A lone histidine sits among the glutamates and glutamines of our target site, on a HigA2-like helix-turn-helix domain-containing protein from Cyanophyceae. The site is a surface of helices and short loops, and the binder is an antibody Fv with a heavy chain (HC) and a light chain (LC).

The target sequence, which may be one domain of the protein, is: MLDYTIISGNIFQDLGFANAEEKLAKVKLASVIADILEQQQITHQEAGEVLDLEVEKVNNLINGILKEFTIENLLSYLIKLGQNVEY

The starting design is: VH: EVQLVQSGAEVKKPGASVKVSCKASGYTSLLLYIHWVRQAPGQGLEWIGGIDPFSGNTYYRRKFQGRVTMTADTSTSTVYMELSSLRSEDTAVYYCARRSPSPEASPGGLEYWGQGTLVTVSS VL: DVQVTQSPSSLSASVGDRVTITCRSSQSGKSLFGKDLLSWYLHKPGKAPQLLIYDASTRASGVPDRFSGSGSGTDFTLTISSLQPEDFATYYCLQKSDPSSTFGQGTKVEIK

Computed backbone of the complex, before any changes:
């Protein structure tokens, strides 16, 4: 499981990183989410129910269309998926 | 429509390596895993491993650990499987496969398959 | 290390017959949501495998109603209610176990 220390709402801006580093971080987080969905064979509809997302937005996440997602959103999705791991 | 197009047949000597490509086309995500499966003559299907094209994370069946390397080139929507130290037992048809990217399709299981690549290992 | 065994290894049948193929896994492979991560494939020489059933019992898109899957835990069954000429093929189950997957050895369905 990915282990983060979050210092502020926009750690990349606080450290002066370019938008490219933020985009890379989003891709890495989305890949971890997609890995969980793949390994558990979770459907897009089931993911939408767990993550409280419309199926179209789940499709965007899985397809790497990440402009509408924040790092905070993606971290929250990992937390929601982690809360369901033990079941 | 999703298509997985693989590289052409290969003939190799024992001890060599082979690198098979799998190019995705259509409106498909590069975040979904690409799985590799083979079938040797007279044998059943055998799962080799898989790769997440964006992160480069890989998972290999233990039998192939140390001999297989999977990589991805997201700029060309292509994944590769390289198998080294080839033996005659590695003669097989190699397939790439993936799950459906859409809830309107069959979202479980490996719905999309490449056409297969015959690798022949002989002296 | 998950072992997956199909029964029978081969069978002979006529068009119109009911065919039953079983798949047994050495351990249960359920998802976090309680789904059995077991799929069934049809494979003909010279063609790529075709997904028939996923999550033990859900038919893939475009798969005819004569194909059905059942079972749970470690024991699963593929049933073809009325065999058609195009159904003569080798059938495989695939058990997903994190992080790997294991095919059964296959069941060849031949014309009687």
């Amino acid at each position: 499981m990915l282990d983060y220390t979050i210092i502020s709402g926009n750690i990349f801006q606080d450290l002066g990183f370019a938008n490219a580093e933020e985009k890379l971080a989003k891709v890495k987080l989305a890949s971890v989410i997609a890995d969980i969905l793949e390994q558990q064979q979770i459907t897009h509809q089931e993911a939408g129910e767990v993550l409280d997302l419309e199926v179209e937005k789940v499709n965007n996440l899985i397809n790497g269309i990440l402009k509408e997602f924040t790092i905070e959103n993606l971290l929250s999705y990992l937390i929601k998926l982690g809360q369901n791991v033990e079941y | 429509e999703v298509q997985l197009v693989q590289s052409g047949a290969e003939v190799k000597k024992p001890g060599a390596s082979v690198k098979v490509s799998c190019k995705a086309s259509g409106y498909t995500s590069l975040l979904l895993y690409i799985h590799w499966v083979r079938q040797a003559p007279g044998q059943g299907l055998e799962w080799i491993g898989g790769i997440d094209p964006f992160s480069g994370n890989t998972y290999y069946r233990r039998k192939f650990q140390g001999r297989v390397t999977m990589t991805a080139d997201t700029s060309t929507s292509t994944v590769y499987m390289e198998l080294s130290s080839l033996r005659s037992e590695d003669t097989a048809v190699y397939y790439c496969a993936r799950r459906s990217p859409s809830p309107e399709a069959s979202p479980g299981g490996l719905e999309y398959w490449g056409q297969g690549t015959l690798v022949t290992v002989s002296s | 290390d998950v072992q997956v065994t199909q029964s029978p290894s081969s069978l002979s049948a006529s068009v119109g017959d009911r065919v039953t193929i079983t798949c047994r896994s050495s351990q249960s492979g359920k998802s976090l949501f309680g789904k059995d991560l077991l799929s069934w494939y049809l494979h003909k020489p010279g063609k790529a495998p075709q997904l028939l059933i996923y999550d033990a019992s859900t038919r893939a898109s475009g798969v005819p109603d004569r194909f059905s899957g059942s079972g749970s835990g470690t024991d699963f069954t593929l049933t073809i209610s009325s065999l058609q000429p195009e159904d003569f093929a080798t059938y495989y189950c695939l058990q997903k176990s994190d992080p790997s997957s294991t095919f059964g050895q296959g069941t060849k369905v031949e014309i009687k």

All structures and binding effects here are computed predictions, and experiments might show something different. Numbering runs sequentially along each chain, not by an antibody scheme, and residues without an HC or LC label belong to the target. Each variant is compared with the baseline, the best design so far. At first that is the starting design, which cannot be placed on the target with any confidence.

Is the interaction with the target likely to be reinforced by HC S55T/R99A? No, it is predicted to be undermined. One mutation adds a methyl group to a serine in CDR-H2, and the other strips a long, positively charged side chain from CDR-H3. Without a reliable pose before or after, we cannot trace the loss to a contact or to either mutation. We keep the starting design.

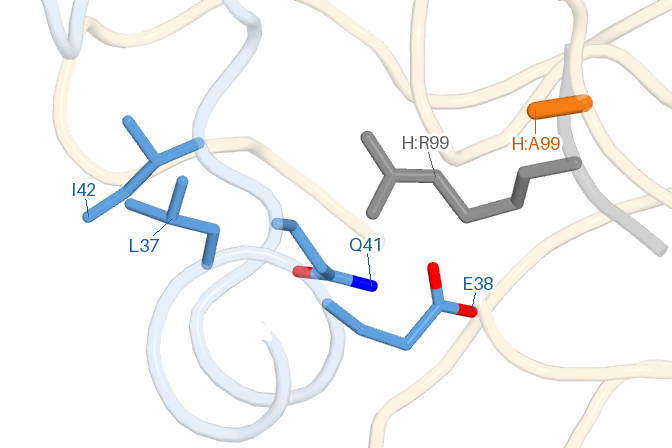
HC R99A is shown near target L37, E38, Q41 and I42, with the old side chain gray, the new one orange and target residues blue, as in all the close-ups. These views use one predicted model apiece and draw its polar contacts as dashes; the description keeps to bonds found in a majority of the models.

Does the HC S55G variant outperform the baseline at binding? No, they are predicted to perform alike. Glycine removes the hydroxyl and allows the CDR-H2 backbone more freedom, but the binder's placement stays uncertain. The mutation is not kept.

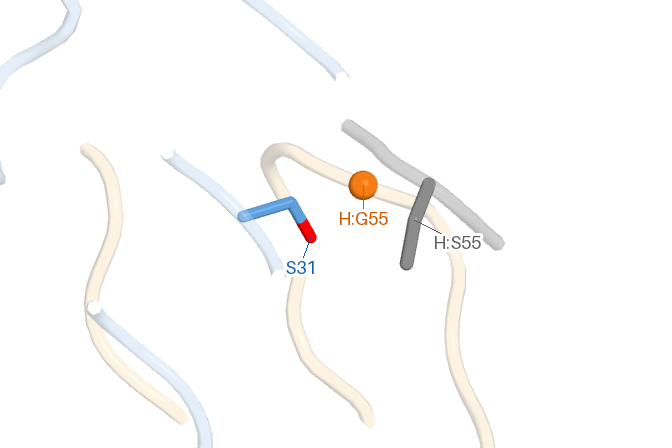
HC S55G is shown with target S31.

Should HC Y33F with LC D55E bind the target worse than the baseline? No, we expect about the same binding. Both mutations are conservative: the CDR-H1 ring loses its hydroxyl, and the CDR-L2 acid grows by one carbon. There is still no trustworthy pose from which to read contacts, and the baseline stands.

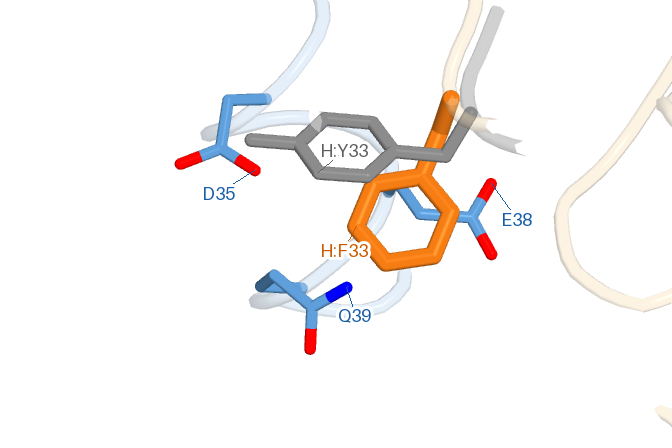
HC Y33F is shown with target D35, E38 and Q39.

How does HC Y33K/R99Y affect this binder? It probably underperforms the baseline in the modelled complex. CDR-H1 trades an aromatic ring for a positive charge while CDR-H3 does the reverse. Net charge is preserved, which suggests that the location of these groups matters, but the poses are too uncertain to say how. Both mutations are dropped.

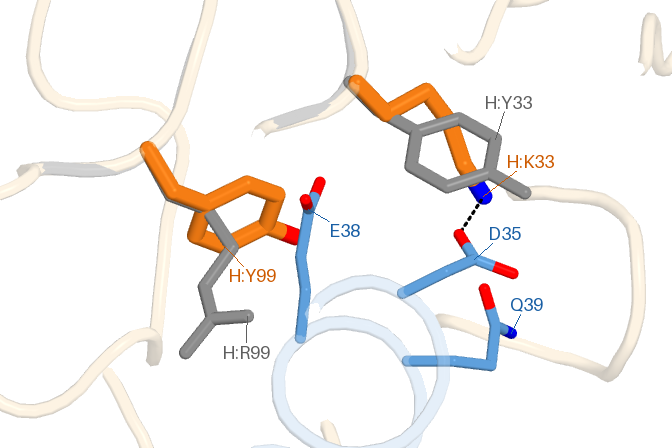
HC Y33K/R99Y is shown with target D35, E38 and Q39, the old binder laid onto the new pose.

Does HC D52Q/S106T favour or disfavour binding? It is predicted to favour binding, and we now have a pose we can interpret. HC Q52, in CDR-H2, rests against target S31 and hydrogen-bonds to its backbone. HC T106, in CDR-H3, lies against T43 in a target loop.

Glutamine is longer than aspartate, carries no charge and can donate a hydrogen bond. With the target's acidic D35 one helical turn from S31, removing a negative charge here plausibly relieves repulsion. Since the mutations arrive together, this comparison cannot divide the credit, and both enter the new baseline.

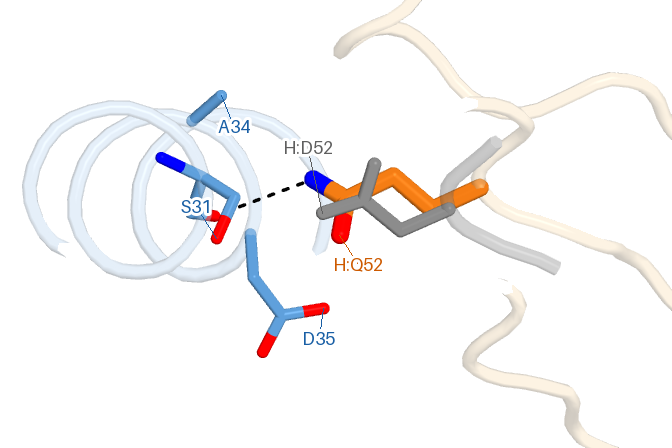
HC D52Q is shown with target S31, A34 and D35.

Is the interaction likely to be reinforced by HC S55Y with LC P99T? No, predicted binding is left much as it is. HC S55 only grazes target S31, whereas the tyrosine spreads over V27, A30, S31, A34 and G64 and hydrogen-bonds to the backbones of L61 and G64. In CDR-L3, proline and threonine alike hardly reach Q39.

The pose shifts, however. HC L31 loses its packing against A30 and S31, and HC Q52 moves its hydrogen bond from the backbone of S31 to that of I62. The new contacts seem to be paid for with old ones, and neither mutation is kept.

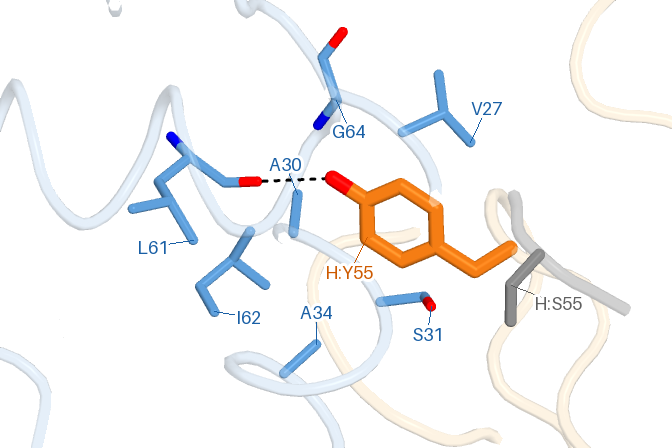
HC S55Y is shown with target V27, A30, S31, A34, L61, I62 and G64, the old binder laid onto the new pose.

Does HC H35V with LC L37Q outperform the baseline? No, it is predicted to underperform. HC H35, in CDR-H1, hydrogen-bonds to target E38, while valine has no polar side-chain group and finds no lasting contact. In CDR-L1, LC L37 leans on Q40 and Q41; glutamine stays against Q41 and adds a hydrogen bond to it, but lets go of Q40.

Elsewhere, HC Q52 and HC N57 gain hydrogen bonds to D35, and LC L32 meets I42. The lost bond to E38 or the lost leucine packing may outweigh these gains, though we cannot tell which. The baseline is unchanged.

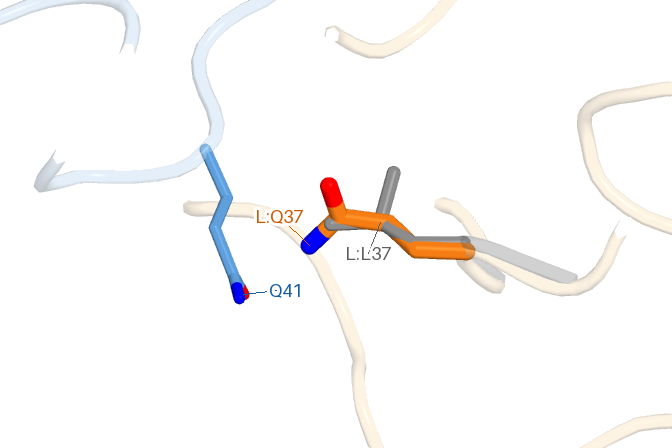
LC L37Q is shown with target Q41, the old binder laid onto the new pose.

Should the HC S29Y/Y33H variant bind worse than the baseline? Yes, its computed binding is worse. Both mutations lie in CDR-H1. Tyrosine at HC 29 touches target N63, as serine already does. Histidine at HC 33 preserves the hydrogen bond to D35 and the contact with E38, but the smaller ring no longer presses against D35.

HC Q52 gains a hydrogen bond to D35, while HC T106 parts from T43 and LC L37 from Q40. Looser packing is a reasonable explanation, and either mutation could be responsible. We discard the pair.

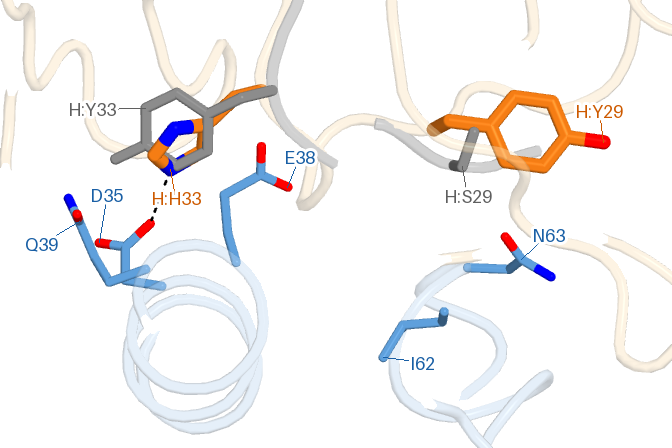
HC S29Y/Y33H is shown with target D35, E38, Q39, I62 and N63.

How does HC T106G compare with the baseline? It probably matches it in predicted binding. Threonine sits against target T43, and glycine scarcely brushes it. That side-chain contact therefore seems to be worth little, which hints that HC D52Q supplies more of the earlier gain. HC T106 stays.

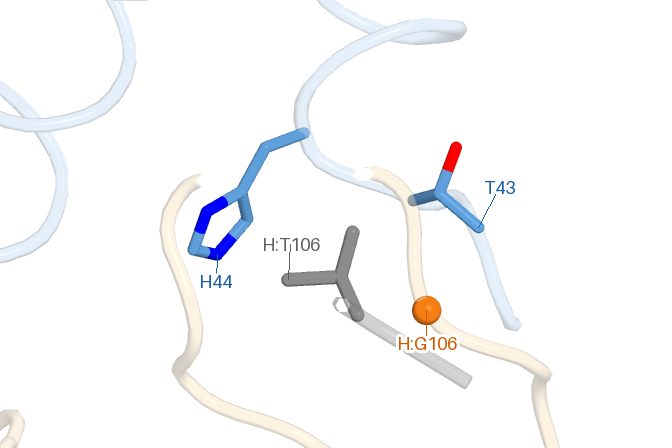
HC T106G is shown with target T43 and H44.

Does HC S29R/L31I favour or disfavour binding? It is predicted to disfavour it. In the baseline's CDR-H1, HC S29 touches target N63, and HC L31 nestles among A30, S31, I62 and G64. After the mutations, the binder can no longer be placed reliably.

Isoleucine branches closer to the backbone than leucine and may fit that patch poorly, or arginine may be hard to accommodate nearby. We have no new contacts to decide between these ideas, and we keep neither mutation.

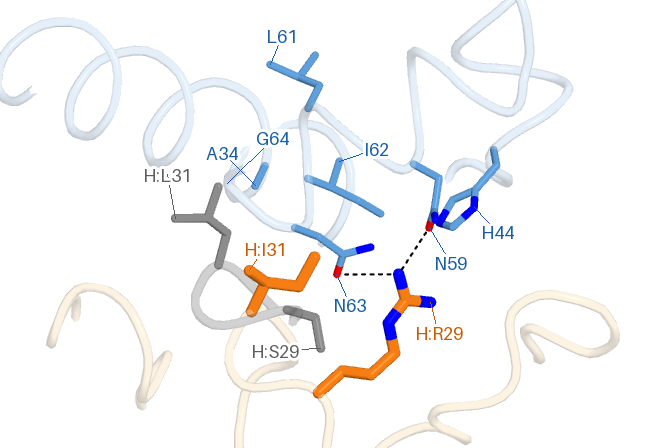
HC S29R/L31I is shown with target A34, H44, N59, L61, I62, N63 and G64.

Is the interaction likely to be reinforced by LC D98I? Yes, it is predicted to be reinforced. The CDR-L3 aspartate contacts target Q39, while isoleucine covers both Q39 and Q40. Some packing is lost elsewhere: HC R99 with Q41, HC T106 with T43, and LC K35 with E46.

Glutamine has a polar tip, but its carbon stem can support a hydrophobic neighbour. Isoleucine may exploit this while avoiding the cost of partly burying a charge near an acidic helix. LC D98I joins the baseline.

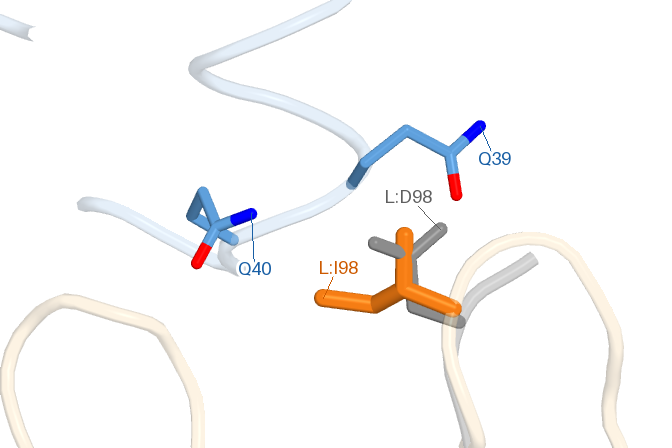
LC D98I is shown with target Q39 and Q40.

Does HC Y33P/R99N outperform this baseline? No, it is expected to underperform. Proline at HC 33 still touches target E38 but gives up the tyrosine's hydrogen bond and packing with D35. At HC 99, asparagine contacts E38 as arginine does.

The binder also settles differently: HC Q52 meets D35, HC P107 meets H44 as HC T106 leaves it, and LC K96 hydrogen-bonds to Q41. Losing the tyrosine and constraining the backbone with proline are plausible costs, though this pair does not isolate them. Both mutations are set aside.

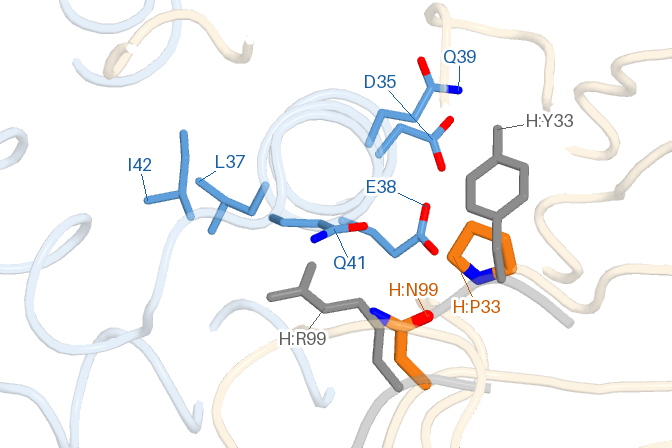
HC Y33P/R99N is shown with target D35, L37, E38, Q39, Q41 and I42.

Should the LC K35I variant bind worse than the baseline? No, it is predicted to bind far better. The CDR-L1 lysine forms a salt bridge with target E46 and a hydrogen bond to the backbone of Q41. Isoleucine gives up both and simply lies against E46, while across the interface HC Y27 gains contact with N63.

A salt bridge has to repay the cost of taking water from two charges and holding a flexible side chain still. A compact hydrophobic residue may be cheaper to bury and may seat the loop better. That is an inference, as the contacts alone do not explain so large a gain. LC K35I is carried forward.

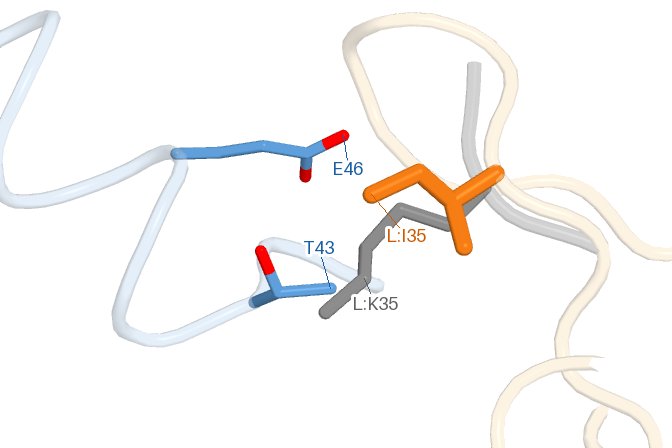
LC K35I is shown with target T43 and E46, the old binder laid onto the new pose.

How does HC R99N on its own affect the binder? It is predicted to match the baseline. Here the arginine rests on target H44 and hydrogen-bonds to it, whereas asparagine only skims E38. The arginine's contacts appear dispensable, which points to HC Y33P as the likelier cause of the earlier loss, although the baseline has since changed. We retain HC R99.

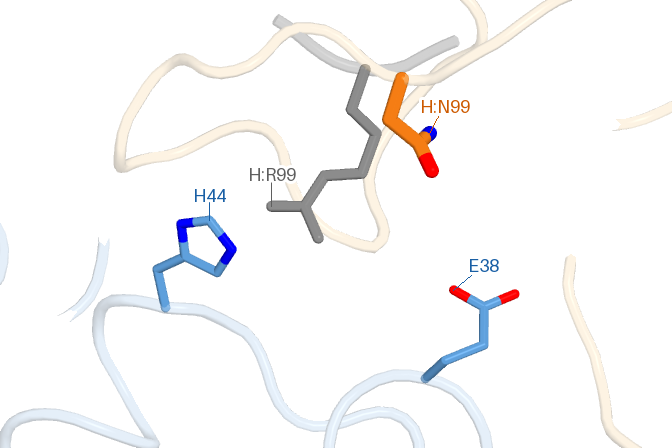
HC R99N is shown with target E38 and H44.

Does HC E111D favour or disfavour binding? It is predicted to do neither. This CDR-H3 position makes no persistent contact with the target, whichever acid occupies it. HC Q52 gains a hydrogen bond to D35 and HC N57 packs against the same residue, without evident benefit. The baseline stands.

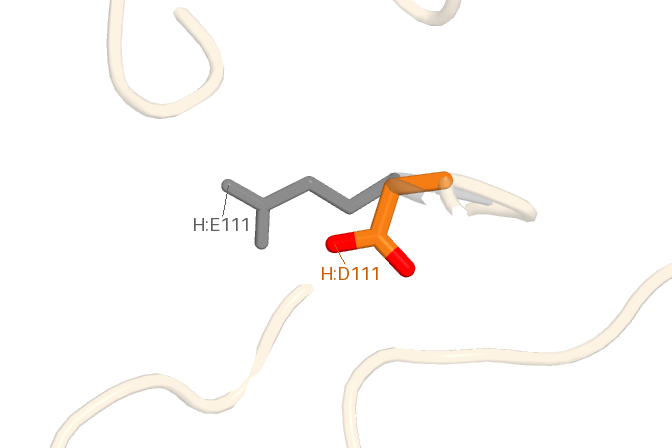
HC E111D is shown with no target residue close enough to be drawn.

Is the interaction likely to be reinforced by LC K96R? No, modelled binding stays about the same. The CDR-L3 lysine already forms a salt bridge with target E38. Arginine preserves it, adds a hydrogen bond to the E38 backbone and lies against E38 and Q41. The shared positive charge may be what counts, with the extra contacts adding little. LC K96 stays.

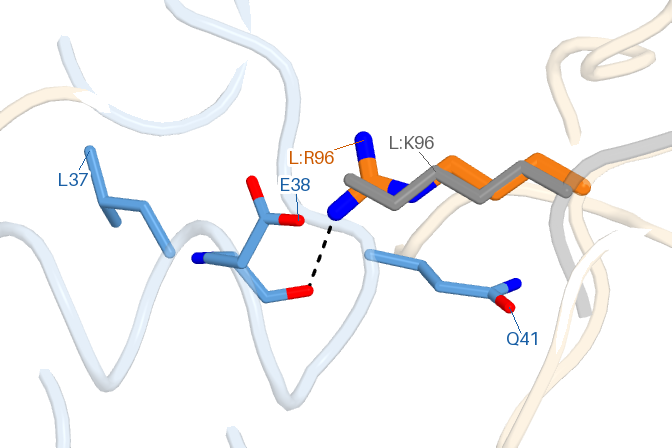
LC K96R is shown with target L37, E38 and Q41.

The best design overall carries HC D52Q/S106T and LC K35I/D98I. It has a confidently modelled interface and is predicted to bind far better than the starting design.

Its sequence is: VH: EVQLVQSGAEVKKPGASVKVSCKASGYTSLLLYIHWVRQAPGQGLEWIGGIQPFSGNTYYRRKFQGRVTMTADTSTSTVYMELSSLRSEDTAVYYCARRSPSPEATPGGLEYWGQGTLVTVSS VL: DVQVTQSPSSLSASVGDRVTITCRSSQSGKSLFGIDLLSWYLHKPGKAPQLLIYDASTRASGVPDRFSGSGSGTDFTLTISSLQPEDFATYYCLQKSIPSSTFGQGTKVEIK

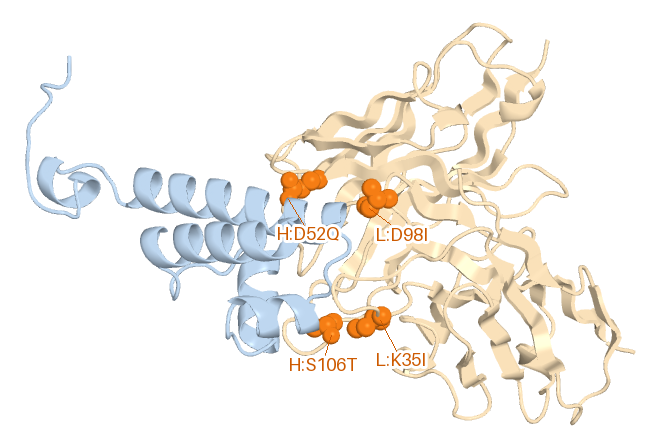
The whole final complex is shown with the target pale blue, the binder pale orange and the side chains that differ from the start as orange spheres.

So what does this target want from a binder? Along the target's stretch from Q39 to E46, the predictions favour hydrophobic side chains over the original charges at LC 35 and LC 98, the two gains shown by single mutations. In the final complex, LC I35 lies against E46, and LC I98 against Q39 and Q41. Around them, LC L32, LC F33 and LC L37 add packing, while the light-chain backbone supplies hydrogen bonds to Q41 and E46. At LC 96, lysine and arginine serve equally as partners for E38.

Along the helix bearing S31, D35 and E38, the predictions favour neutral hydrogen-bonding groups, with glutamine at HC 52 and tyrosine at HC 33. They also support keeping HC H35, and HC L31 against A30, S31 and I62, though the evidence for all four positions comes from paired mutations. HC 55, HC 99, HC 106 and HC 111 each tolerate at least one substitution without predicted gain.

The predictions argue against an acid at HC 52 or LC 98 and a lysine at LC 35, and more tentatively against lysine, histidine or proline at HC 33. They give no reward for extra contacts as such, and favour designs that set uncharged, well-fitting side chains against this polar surface while keeping the existing packing largely intact.